# Swaps in a nanobody against a putative pre-16S rRNA nuclease

The target is a putative pre-16S rRNA nuclease from Mollicutes.

Target sequence: MIYLGLDLGEVTLGMAKSDSGIVAEALKTFRFPRNHYIKALDYLEIYLQEHKIDVVVLGLPKHMHDEIGEKAKTVMRFKSRLEKRTSAKIVLWDERLTTIQATKTLKAANLSSQKIKTSKDSLAAVLILQNYLDYKGESND

Starting nanobody, numbered sequentially along the chain: QLQLVESGGGLVQAGGSMRLSCAASRNIVLHLMGWHRQAPGKQRELVAKIFLGGTDYADSVKGRFTISRDNTKNTVYLQMNSLKVEDTAVYYCAAFGVLNGEHYWGQGTQVTVSS

Predicted starting complex, target first:
Amino acid sequence: MIYLGLDLGEVTLGMAKSDSGIVAEALKTFRFPRNHYIKALDYLEIYLQEHKIDVVVLGLPKHMHDEIGEKAKTVMRFKSRLEKRTSAKIVLWDERLTTIQATKTLKAANLSSQKIKTSKDSLAAVLILQNYLDYKGESND
Amino acid sequence: QLQLVESGGGLVQAGGSMRLSCAASRNIVLHLMGWHRQAPGKQRELVAKIFLGGTDYADSVKGRFTISRDNTKNTVYLQMNSLKVEDTAVYYCAAFGVLNGEHYWGQGTQVTVSS
């Protein structure tokens, strides 16, 4: 199965892919005009079909205690709209603590985003997708 | 939880090359991986580290050593070129789990550089 990880921002769509279902790799970030999510949906519709994506893992930014914020509502709406354009399964995945932890580790290790050879937004997508794949692998053991 | 096993050490002449491997017992994509070394009578020191393709090196090895990884094999490598007698040490693989904050160490592999 081929997996795509997504980090949806107001002007960026961070992307990561896994052909193996084990290892996530960063893709180029897709940029769109602020809040013009239909452009991201149009791009994804083509991308999902061309690359035969089976599962989309979409990061869900939750507040403490799993409360739904305004950004989370935007992500949920985006999921619903994307579902109408693809047969791929779309999974929401809580990623906030993973990204915070990884960013702290990069700063502590003196590894900037430039040294990582990936954009900041694509880094979040890699963390989202890889965290999901690791969880899925542990659940199957 | 995470086990690390080093291999590839041994005896090599100065100016030579050697490649160390570190096999991990599970996925290491979300681990900060590193090579450390300890020469006799000295403190353990960082040699190289890698996270998500980003690398950094100790000044003493820059241009001579290259850290890399193959996530599909759960393996980290240290390619050591232009070896010097001063590079003689036990080399340890280390991992730091970004999500769990745990540190893991291998048993070490001896590298001896003869003149």

All structures and outcomes here are computed predictions, not measurements.

## CDR2 and CDR3

If you make p.Leu52Ile/p.Gly53Phe in this binder, predicted binding to the target goes down. The swaps put a β-branched side chain and an aromatic ring side by side in CDR2. Neither this design nor the starting one docks reliably, so no contacts explain the drop.

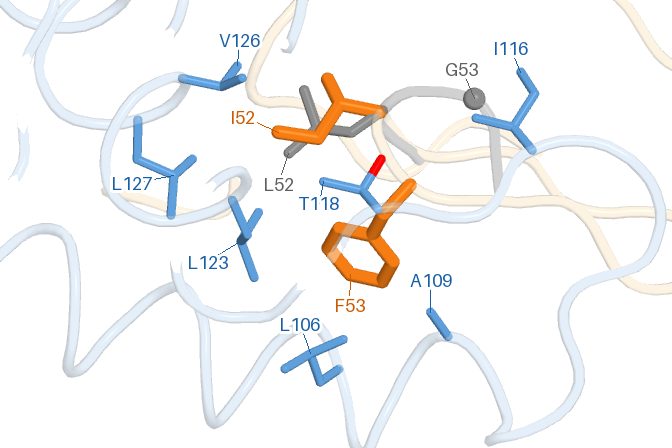
Swaps p.Leu52Ile/p.Gly53Phe near target Ile116, Thr118 and Leu123, with the old binder laid onto the new pose, old side chains gray, new ones orange and target residues blue. These views use one predicted model apiece and draw its polar contacts as dashes; the description keeps to bonds found in a majority of the models.

Here p.Leu52Tyr/p.Asp56Ile/p.Val98Tyr is examined, and modelled binding is diminished. CDR2 and CDR3 each gain a tyrosine, and CDR2 loses a negative charge. The binder's placement remains uncertain, as does the cause.

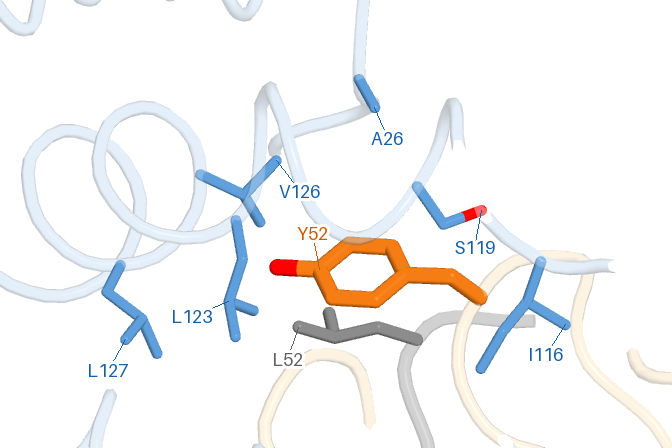
Swap p.Leu52Tyr with target Ile116, Ser119 and Leu123.

Binding-wise, the p.Leu52Arg/p.Gly53Asn/p.Leu99Phe design is predicted to be impaired. A more polar CDR2 and an aromatic ring in CDR3 again yield no dependable interface to interpret. The starting sequence remains the working design.

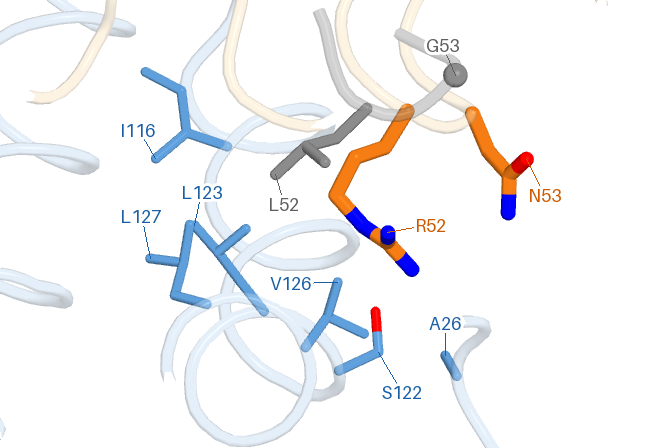
Swaps p.Leu52Arg/p.Gly53Asn with target Ile116, Ser122 and Leu123.

If you make p.Phe96Gln, predicted binding goes up. The binder now takes a defined position, with its Gln96 resting against Thr105 on a target helix. A flexible, polar amide may suit that partly polar neighbour better than a phenyl ring does. This becomes the working design.

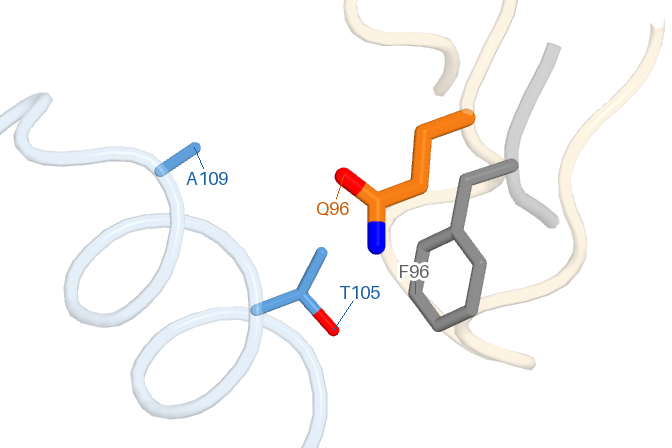
Swap p.Phe96Gln with target Thr105 and Ala109.

Here p.Lys49Trp/p.Phe51Leu/p.Val98Leu is examined, and computed binding is enhanced. Binder Lys49 touches target Leu111 and hydrogen-bonds to the Ala109 backbone; tryptophan gives up that bond but spreads across Leu111, Lys115 and Ile116. Binder Leu51 keeps the phenylalanine's contact with target Ile116 but leaves Leu106. Binder Leu98 picks up Leu106 and stays against target Ala102 and Thr105, though without valine's backbone bond to Ala102.

Elsewhere, binder Leu52 meets target Thr118, and binder Asp56 loses its salt bridge to Lys115. Broader nonpolar packing plausibly outweighs the polar losses, but no swap can be credited alone. All three enter the working design.

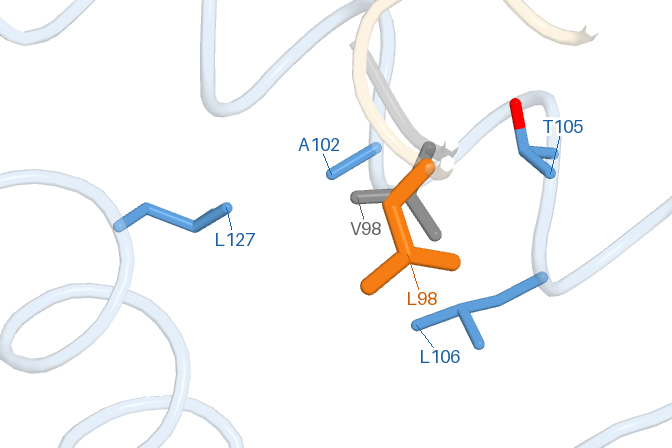
Swap p.Val98Leu with target Ala102, Thr105 and Leu106.

Binding-wise, p.Gly53Asp/p.Gly54Tyr/p.Gly101His is modelled as impaired. Both CDR2 glycines form backbone hydrogen bonds with target Ile116. In their place, Asp53 finds no lasting partner and Tyr54 lies against target Ser119. Binder Leu51 and Leu52 shift to target Leu106 and Leu123, and Trp49 loses target Lys115. Binder His101 turns a glancing contact into packing against target Gln101 and Thr105, with a hydrogen bond to the latter, but apparently cannot offset the disturbed CDR2.

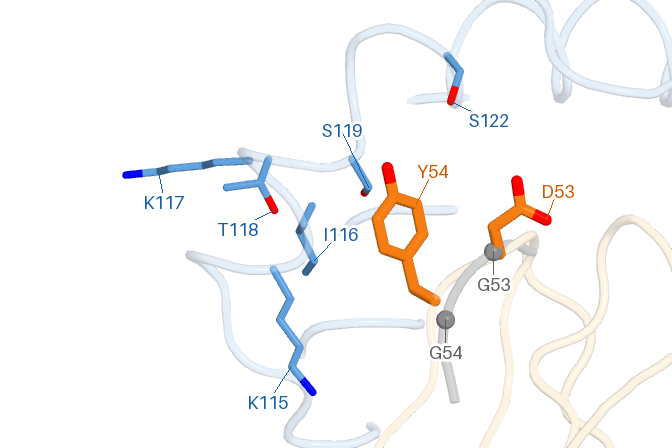
Swaps p.Gly53Asp/p.Gly54Tyr with target Ile116, Lys117 and Ser119.

If you make p.Gly53Trp/p.Gln96Asn/p.Leu98Trp, predicted binding falls sharply. The original residues hold the target's Ile116 backbone and the helix around Thr105, whereas the new design has no trustworthy placement. The bulky indoles may crowd these sites, though the shorter amide could also contribute.

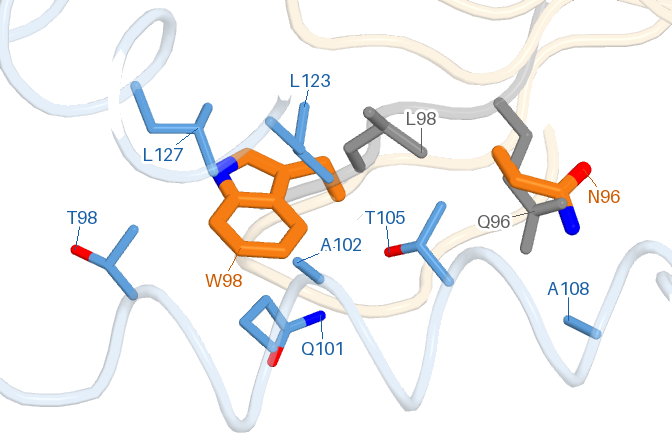
Swaps p.Gln96Asn/p.Leu98Trp with target Ala102, Thr105 and Leu127.

## CDR1 and CDR3

Here p.Leu30Asp/p.Leu98Met/p.Leu99Lys is examined, and expected binding is greatly diminished. In the working design, Leu30 lies against target Leu127 and Gln130, Leu98 against the target's Thr105 helix, and Leu99 against target Thr98. After the swaps, docking is unreliable. Burying charges where leucines sat may be costly, but the individual effects cannot be separated.

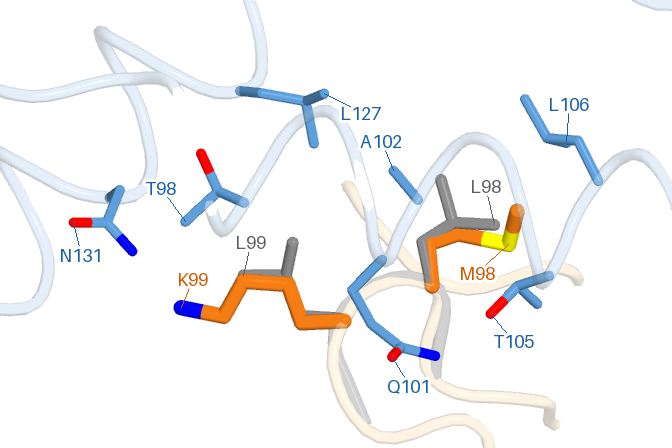
Swaps p.Leu98Met/p.Leu99Lys, laid onto the earlier design's pose, with target Thr98, Ala102 and Leu106.

Binding-wise, p.Asn27Met is predicted to be impaired. Binder Asn27 hydrogen-bonds to target Asp134; methionine has no side-chain donor and settles against target Val23 instead. CDR2 also loses its contact with target Thr118 and the bond from its Gly53 to target Ile116. The new nonpolar contact seems a poor exchange.

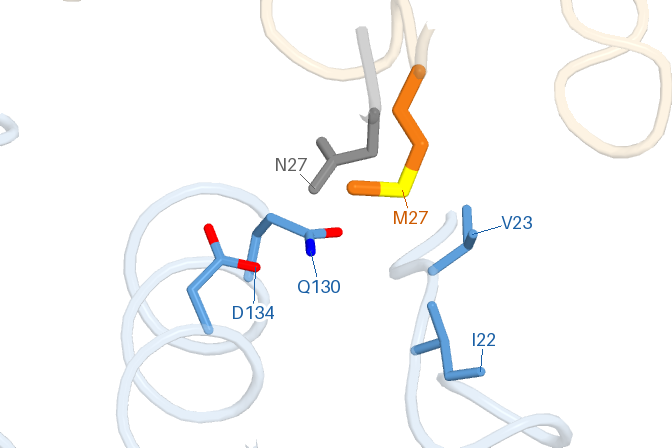
Swap p.Asn27Met with target Val23, Gln130 and Asp134.

If you make p.Leu32Ile/p.Leu99Thr, computed binding goes up by a large margin. Like the leucines before them, binder Ile32 touches target Leu111 and binder Thr99 touches target Thr98, so the contacts do not explain the gain. Both new residues are β-branched and might steady their loops, and threonine may better match its polar neighbour. The pair joins the working design.

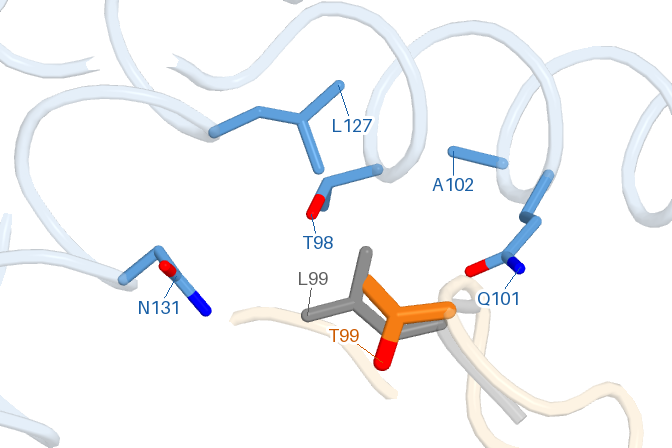
Swap p.Leu99Thr with target Thr98, Gln101 and Ala102.

## CDR2 beside target Ile116

Here p.Gly54Gln is examined, and modelled binding is greatly diminished. Binder positions 53 and 54 both lose their backbone bonds to target Ile116, and binder Leu51 leaves it too. Instead, the binder's Gln54, Leu52 and Asp56 touch target Thr118, Leu123 and Lys115, respectively. Glycine allows backbone angles that other residues resist, and this lone swap suggests the pairing with Ile116 depends on that freedom.

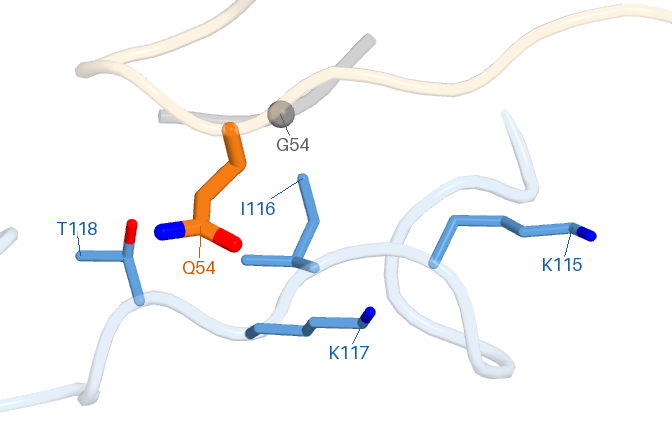
Swap p.Gly54Gln with target Lys115, Ile116 and Thr118.

Binding-wise, p.Leu52Tyr/p.Gly54Asp/p.Thr99Ser is severely impaired in the prediction. The replaced residues contact target Thr118, Ile116 and Thr98, respectively, and the new design cannot be placed with confidence. Losing binder Gly54 is a likely contributor, given the preceding design, though the other swaps may add to it.

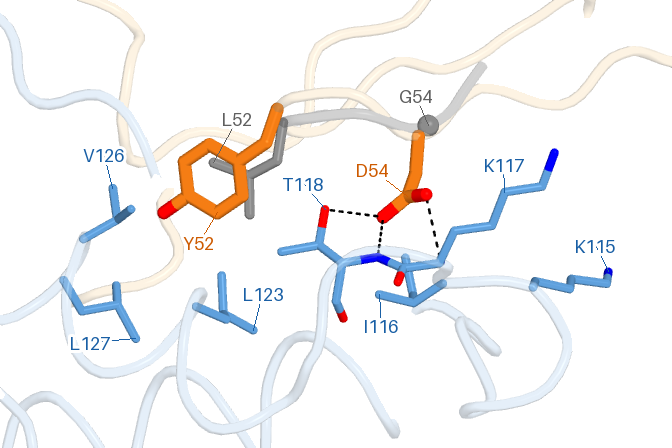
Swaps p.Leu52Tyr/p.Gly54Asp with target Ile116, Thr118 and Leu123.

## The target's helices and Val23 loop

If you make p.Gln96Leu/p.Gly97Ser/p.Leu98Ile, predicted binding goes down. Binder Leu96 still meets target Thr105, which Ser97, like the glycine, only grazes. Binder Ile98 gains a backbone bond to target Ala102 but loses the bond to Thr105 and the packing against Leu106. Valine here also misses Leu106, so leucine's reach may matter, although this design does not isolate it.

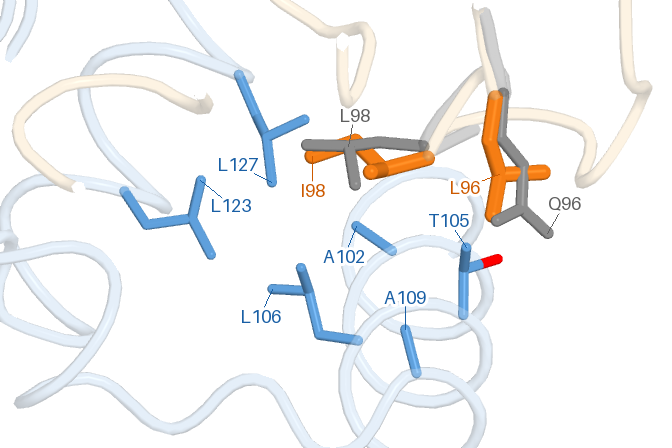
Swaps p.Gln96Leu/p.Leu98Ile with target Ala102, Thr105 and Leu106.

Here p.Val29Lys is examined, and computed binding is diminished. Binder Val29 sits against target Val23 and Gln130. Lysine keeps Val23 and forms a salt bridge with target Glu25 but leaves Gln130, while binder Leu52 slips off target Thr118. Charged groups must shed water to pair, so the bridge may not repay the lost packing.

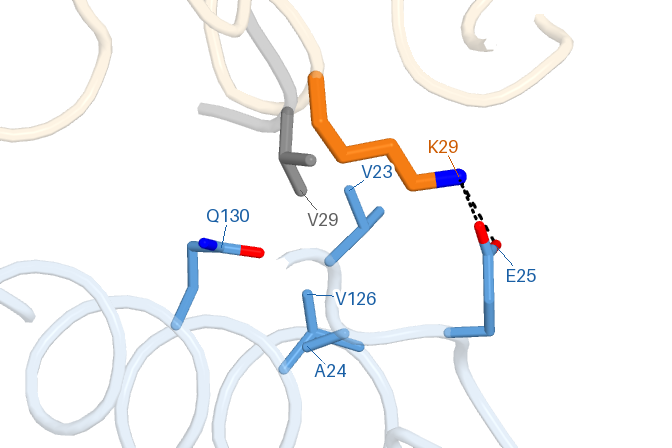
Swap p.Val29Lys with target Val23, Glu25 and Gln130.

Binding-wise, p.Val29Ser/p.Leu98His is expected to be heavily impaired. Polar side chains replace the aliphatic ones facing target Val23 and Leu106, and no reliable complex emerges. Weaker hydrophobic packing at either site could be responsible.

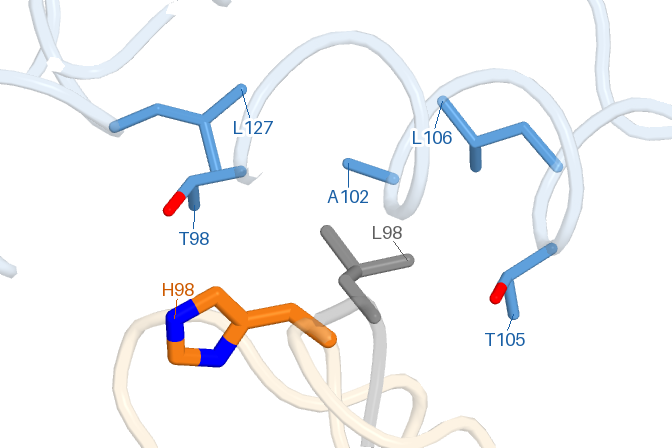
Swap p.Leu98His, laid onto the earlier design's pose, with target Ala102, Thr105 and Leu106.

If you make p.Leu30Ile/p.Gly53Ile/p.Gly97Tyr, predicted binding drops steeply. Binder Ile30 keeps target Leu127 and Gln130, while binder Ile53 trades the backbone bond with target Ile116 for contact with Lys117. Binder Tyr97 hydrogen-bonds to target Asp134, where glycine only brushed Thr105, and binder Leu98 adds target Leu127. Replacing the glycines may distort the loops more than these additions can repay.

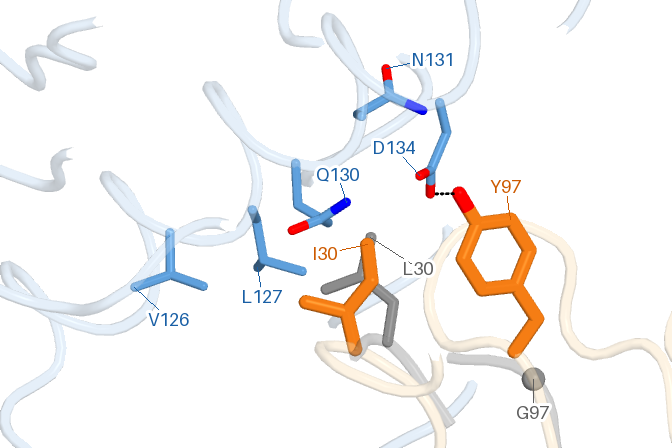
Swaps p.Leu30Ile/p.Gly97Tyr with target Leu127, Gln130 and Asp134.

## The whole interface

The best design overall carries p.Leu32Ile/p.Lys49Trp/p.Phe51Leu/p.Phe96Gln/p.Val98Leu/p.Leu99Thr. It is predicted to bind far better than the start, with moderate confidence in the modelled interface.

Final sequence: QLQLVESGGGLVQAGGSMRLSCAASRNIVLHIMGWHRQAPGKQRELVAWILLGGTDYADSVKGRFTISRDNTKNTVYLQMNSLKVEDTAVYYCAAQGLTNGEHYWGQGTQVTVSS

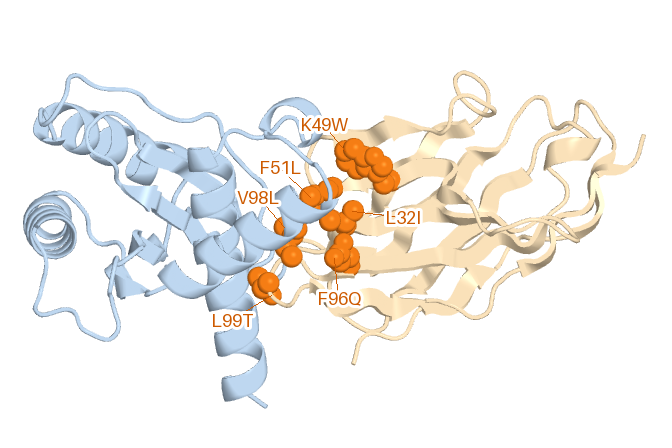
The final complex, with the target pale blue, the binder pale orange and side chains that differ from the start as orange spheres.

Around target Leu111 to Thr118, the predictions favor nonpolar packing beside backbone pairing. The binder supplies a broad aromatic Trp49, aliphatic Ile32, Leu51 and Leu52, and glycines at 53 and 54 that bond to target Ile116. The evidence for glycine is clearest at 54, which is tested alone.

Along target Thr98 to Leu106, they favor a leucine at binder position 98 that reaches Leu106, flanked by polar Gln96 and Thr99; of these, only Gln96 has its benefit isolated. In CDR1, they favor a hydrogen-bond donor such as Asn27 for target Asp134, and aliphatic Val29 and Leu30 for target Val23, Leu127 and Gln130.

The predictions disfavor designs that add side chains at binder positions 53 or 54, put charges at 29 or 30, or place rings at 98, though most of these swaps come in combination. A new salt bridge or hydrogen bond is not expected to help when it costs the established packing or backbone pairing.